# Substitutions in a nanobody against a MarR family regulator

The target was a DNA-binding MarR family transcriptional regulator from Actinomycetes.

Target sequence: MPIEEWPTMTTEPTPRADTAPDDRAAPAPEDLLEPLALVVRGHHDDLTAVAARHGLSTSQARALIALTEPMPMSALAAHLVCDASNATGLIGRMEARGLVVRTPAPGDRRSKVASRTPEGTALAHTIRAEMRAVHGALEALTPEERTALLPLLERLGQLLYA

Starting nanobody, numbered sequentially: QVQLVEYGGGSVQAGGYLRLSCVASGSFIFLYPMGWYRQAPGKERELVASINPGGGKYYADSVKGRFTISRDNAKNTVYLQMNSLKPEDTAVYYCAAIRMSFFDTNYWGQGTQVTVSS

All structures and binding outcomes here were predicted by a model, and none was measured experimentally.

## 1. F28M and L31E

With F28M and L31E in CDR1, the modelled interface deteriorated sharply, so the starting design remained the running best. F28 had rested on target L150, L153 and E154, and L31 on target G157 and Y161. The mutant could not be placed confidently. Losing a ring or adding a charge may have suited this largely nonpolar surface badly.

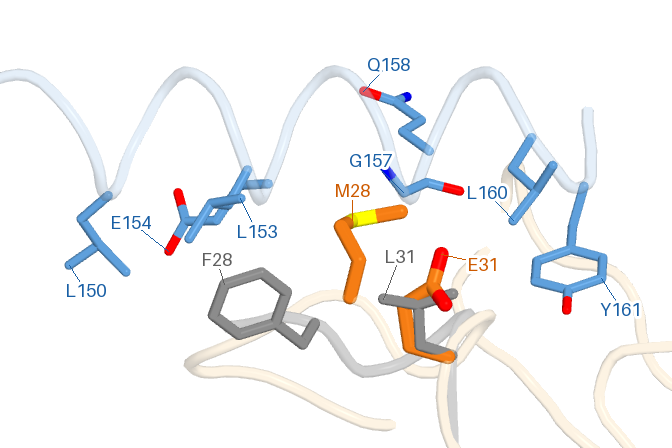
F28M and L31E laid onto the earlier pose near target L150, L153 and Y161, with old side chains gray, new ones orange and target residues blue. The close-ups each come from a single predicted structure, whose polar contacts are dashed; a bond that most other predictions lack is treated as absent in the text.

## 2. G54R and F102W

Combining G54R in CDR2 with F102W in CDR3 left predicted binding about the same, and neither was kept. R54 lay against target Y161, which glycine had only grazed. W102 retained target H43 and also reached R128 and M131, but the added contact brought no net benefit.

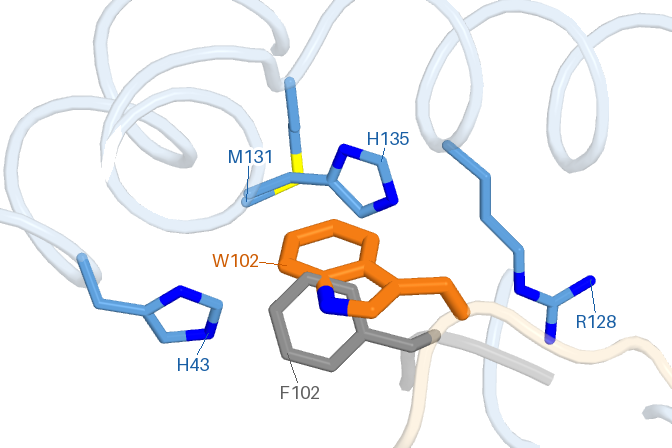
F102W beside target H43, R128, M131 and H135.

## 3. F30Y and L31A

The CDR1 substitutions F30Y and L31A made little difference to the modelled interaction, and the running best stood. Both positions lost target G157. However, Y30 touched target Q158 and Y161, and A31 still met Y161, so the tyrosine may have offset the shorter side chain.

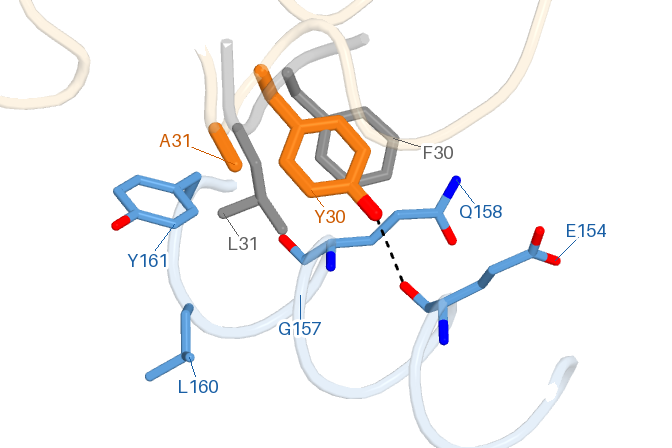
F30Y and L31A near target G157, Q158 and Y161.

## 4. D104Q and N106I

The CDR3 mutant carrying D104Q and N106I was far less likely to bind, by the model, and was discarded. D104 had formed salt bridges with target R116 and R128 and a hydrogen bond with H125, whereas N106 had only brushed target T68 and E69. No reliable binding arrangement emerged. Removing the negative charge seemed the likelier cause, although neither substitution was tested alone.

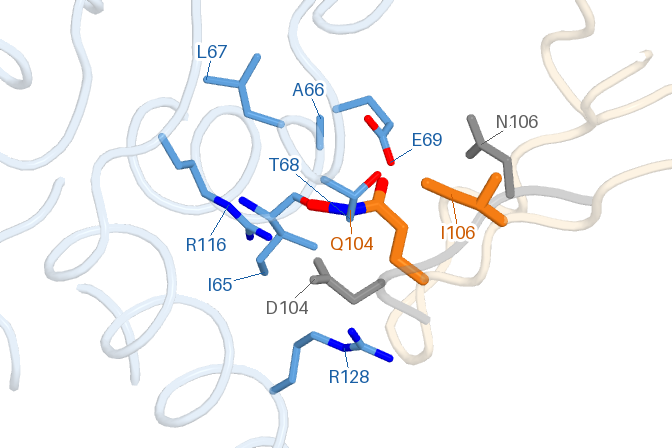
D104Q and N106I with target T68, E69, R116 and R128.

## 5. F30Y and N106T

F30Y and N106T improved the modelled interface, giving a new running best. T106 hydrogen-bonded to target E69 and packed against it, suggesting that a branched side chain with a hydroxyl fitted there. Nearby, binder I98 and R99 gained target T68, and binder M100 gained target A66, although framework R45 lost its salt bridge to target E69. Y30 kept only target Q158.

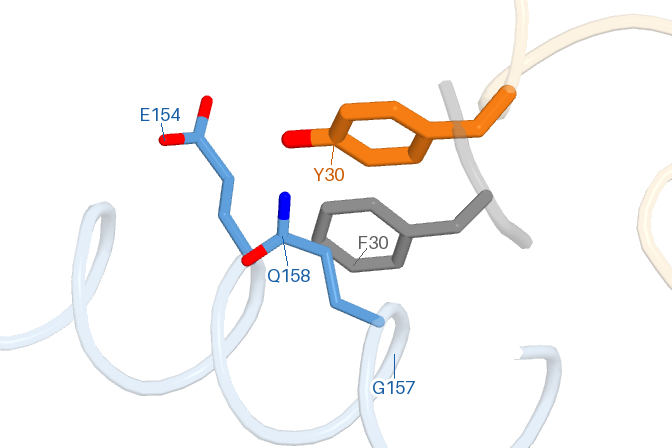
F30Y beside target E154, G157 and Q158.

## 6. Y30T and G55R

Y30T, together with G55R in CDR2, produced a better predicted binder, and both were carried forward. T30 touched target Q158 as tyrosine had, and R55 made no lasting contact. Binder F28 gained target Q158, while binder M100 and S101 lost contacts with target M71 and R128, respectively. These shifts did not clearly explain the gain.

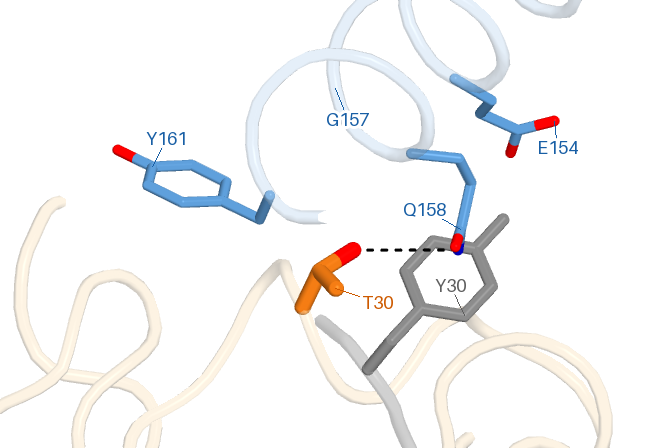
Y30T near target E154, G157, Q158 and Y161.

## 7. F102W and F103G

The pair F102W and F103G was predicted to destabilize the complex and was dropped. W102 again spread over target H43, R128 and M131, but binder I98 and D104 lost their contacts with target T68. F103 had hardly met the target, so glycine may have acted indirectly by loosening CDR3.

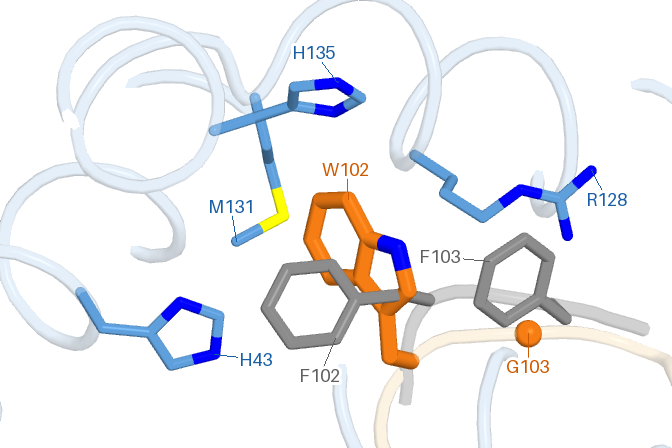
F102W and F103G with target H43, R128 and M131.

## 8. I29F and T30Y

After I29F and T30Y, the modelled interaction became much weaker, leaving mutant 6 as the running best. Y30 nevertheless hydrogen-bonded to the backbone of target L153 and E154, and neither residue at binder position 29 steadily touched the target. Since tyrosine had been tolerated at position 30 before, a plausible inference was that the bulkier F29 disturbed CDR1 itself.

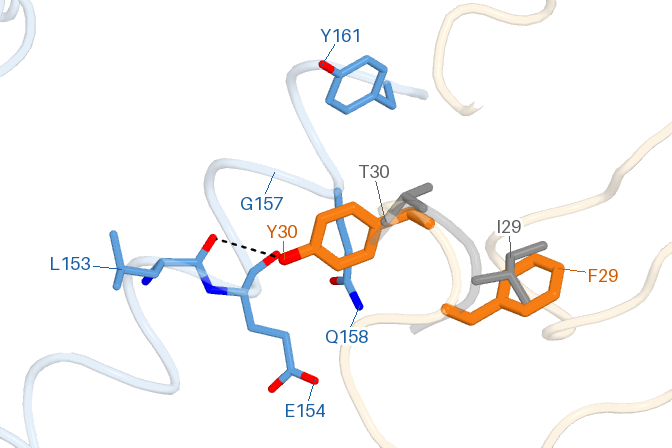
T30Y and I29F near target L153, E154, G157 and Q158.

## 9. G54Y and T106S

G54Y with T106S made a far poorer predicted binder, and neither was retained. Y54 gained packing and a hydrogen bond with target Y161. S106, however, lost threonine's hold on target E69, and other CDR3 contacts with target T68 and R128 disappeared. Serine keeps the hydroxyl but lacks the methyl group, which may have helped orient it.

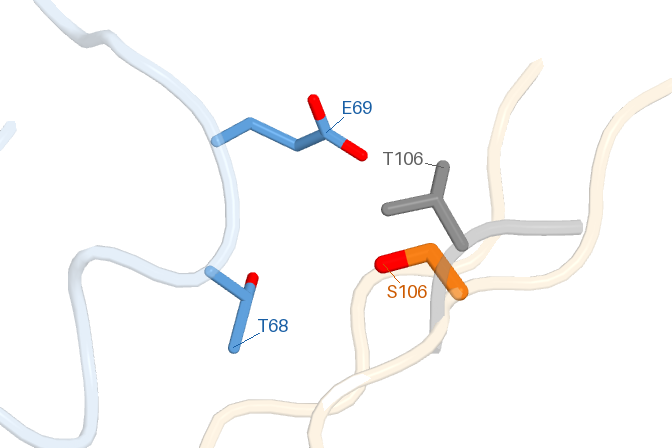
T106S beside target T68 and E69.

## 10. S101G and F102L

Introducing S101G and F102L made binding much less likely, by the model, so the running best was unchanged. S101 had only skimmed target I65 and R128, while F102 had leaned on target H43. The model found no convincing placement for the mutant. Extra loop flexibility, loss of the aromatic ring, or both could have been responsible.

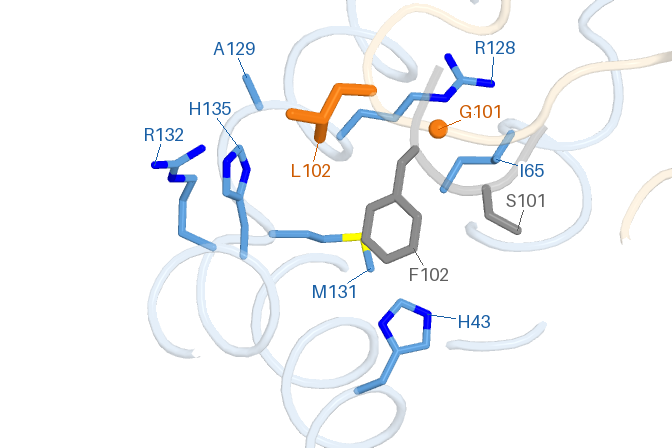
F102L and S101G laid onto the earlier pose, near target H43, I65 and R128.

## 11. P33V and F102W

P33V in CDR1 and F102W were together predicted to stabilize the complex, and this mutant became the running best. V33 settled against target H79, which proline had scarcely reached, and binder S50 and N52 also engaged that histidine. W102 covered target H43, R128 and M131, with its backbone hydrogen-bonded to R128. Earlier pairs containing F102W had brought no gain, so the contacts around target H79 may have made the difference.

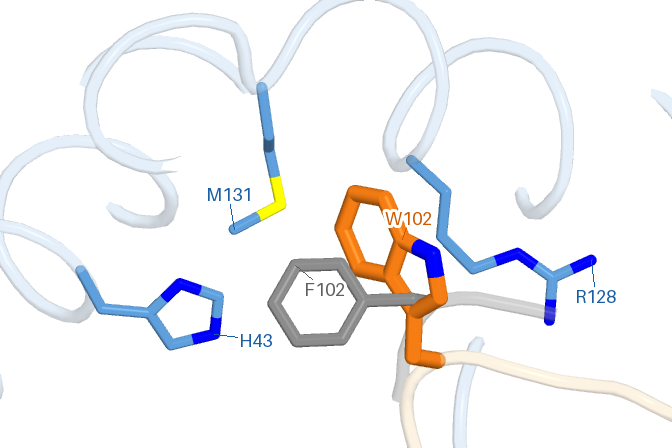
F102W against target H43, R128 and M131.

## 12. S50Y and W102V

With S50Y in CDR2 and W102V, the modelled interface deteriorated greatly, and both were rejected. Y50 reached target M71 and A75 but gave up serine's hydrogen bond to target H79, which binder V33 also no longer packed against. V102 kept the backbone hydrogen bond to target R128 but none of tryptophan's packing. Crowding at one position and too little bulk at the other were both plausible causes.

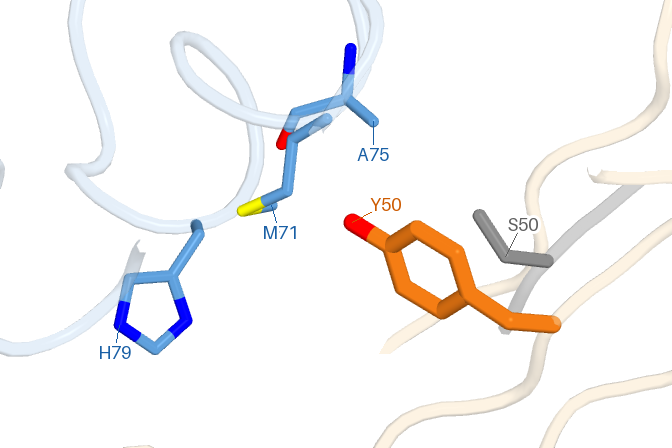
S50Y among target M71, A75 and H79.

## 13. T30Y and G56N

T30Y and the CDR2 substitution G56N strengthened the modelled interaction, and both joined the running best. Y30 extended threonine's packing on target Q158 and Y161 to E154 and G157, and hydrogen-bonded to the E154 backbone. N56 met target A78, and binder F28 regained target L150. This result added to the suspicion that I29F had harmed mutant 8, although the backgrounds differed.

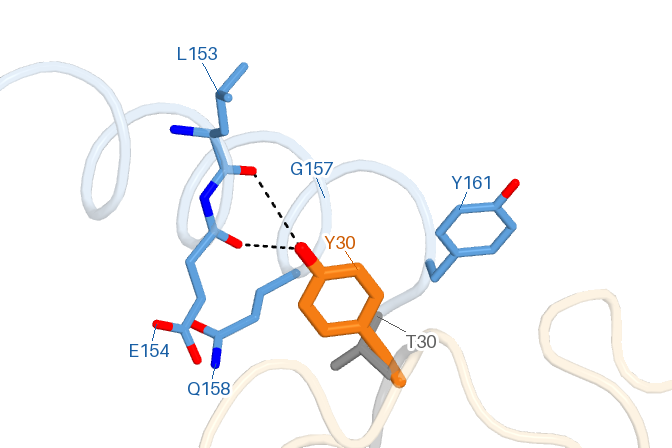
T30Y alongside target E154, G157, Q158 and Y161.

## 14. F28S and M100Y

F28S and M100Y gave a poorer predicted binder and were not kept. The small, polar S28 lost target L150 and E154, and neighbouring Y30 lost its hydrogen bond. Y100 bonded to the backbone of target H79 but gave up methionine's contact with target M71. Either loss of nonpolar packing could have mattered.

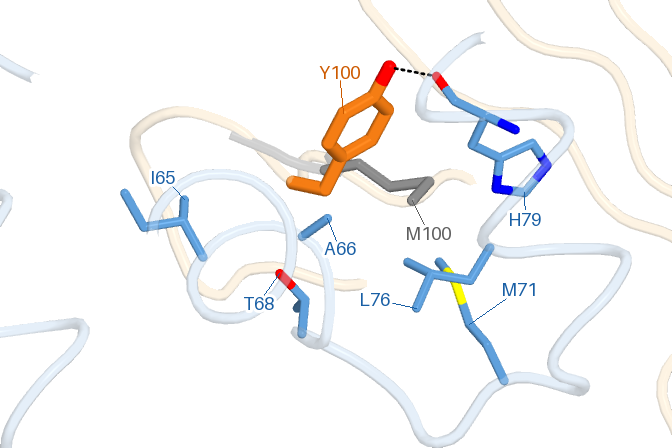
M100Y near target A66, M71 and H79.

## 15. P53L and R99V

P53L in CDR2 and R99V in CDR3 were predicted to destabilize the complex severely, and the running best stayed. L53 still touched target Y161, and V99 preserved the backbone hydrogen bond to target T68, so local contacts explained little. Binder F28 and Y30 lost contacts around target L150 and E154, perhaps reflecting altered loop shapes.

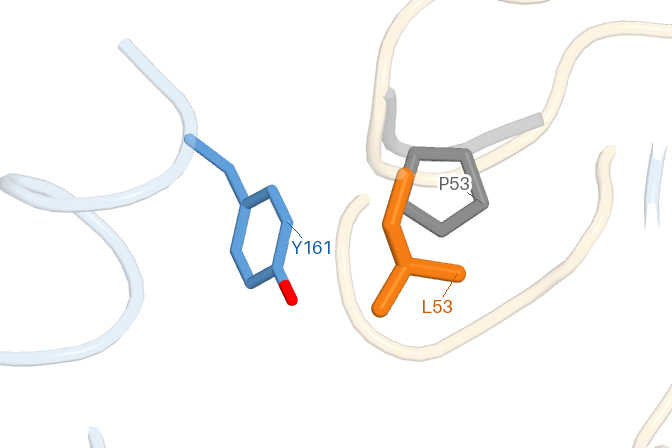
P53L beside target Y161.

## The final design and what the target favors

Mutant 13 was the best overall, a far better predicted binder than the start, with a confidently modelled interface. It carried F30Y, P33V, G55R, G56N, F102W and N106T.

Final sequence: QVQLVEYGGGSVQAGGYLRLSCVASGSFIYLYVMGWYRQAPGKERELVASINPGRNKYYADSVKGRFTISRDNAKNTVYLQMNSLKPEDTAVYYCAAIRMSWFDTTYWGQGTQVTVSS

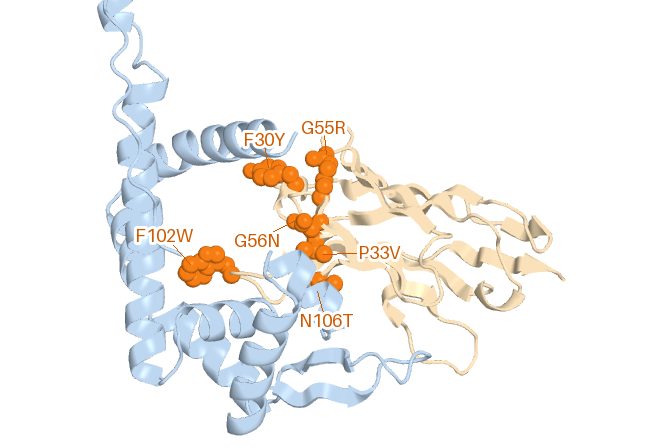
The final complex, with the target pale blue, the binder pale orange and side chains that differ from the start as orange spheres.

Because substitutions came in pairs, individual preferences remained inferences. In CDR1, the predictions favored aromatic F28 and Y30 along the target helix from L150 to Y161. Around target A78 and H79, they favored modest binder side chains: nonpolar V33 and polar S50 and N56. In CDR3, they favored an aromatic ring at 102 against target H43, a negative charge at 104 for target R116 and R128, and threonine at 106 for target E69.

The predictions argued against a negative charge at binder position 31, added bulk at 29 or 50, smaller side chains at 28 or 102, glycine at 101 or 103, and replacing P53 and R99 together. Extra contact with target Y161 from binder position 54 brought no evident reward.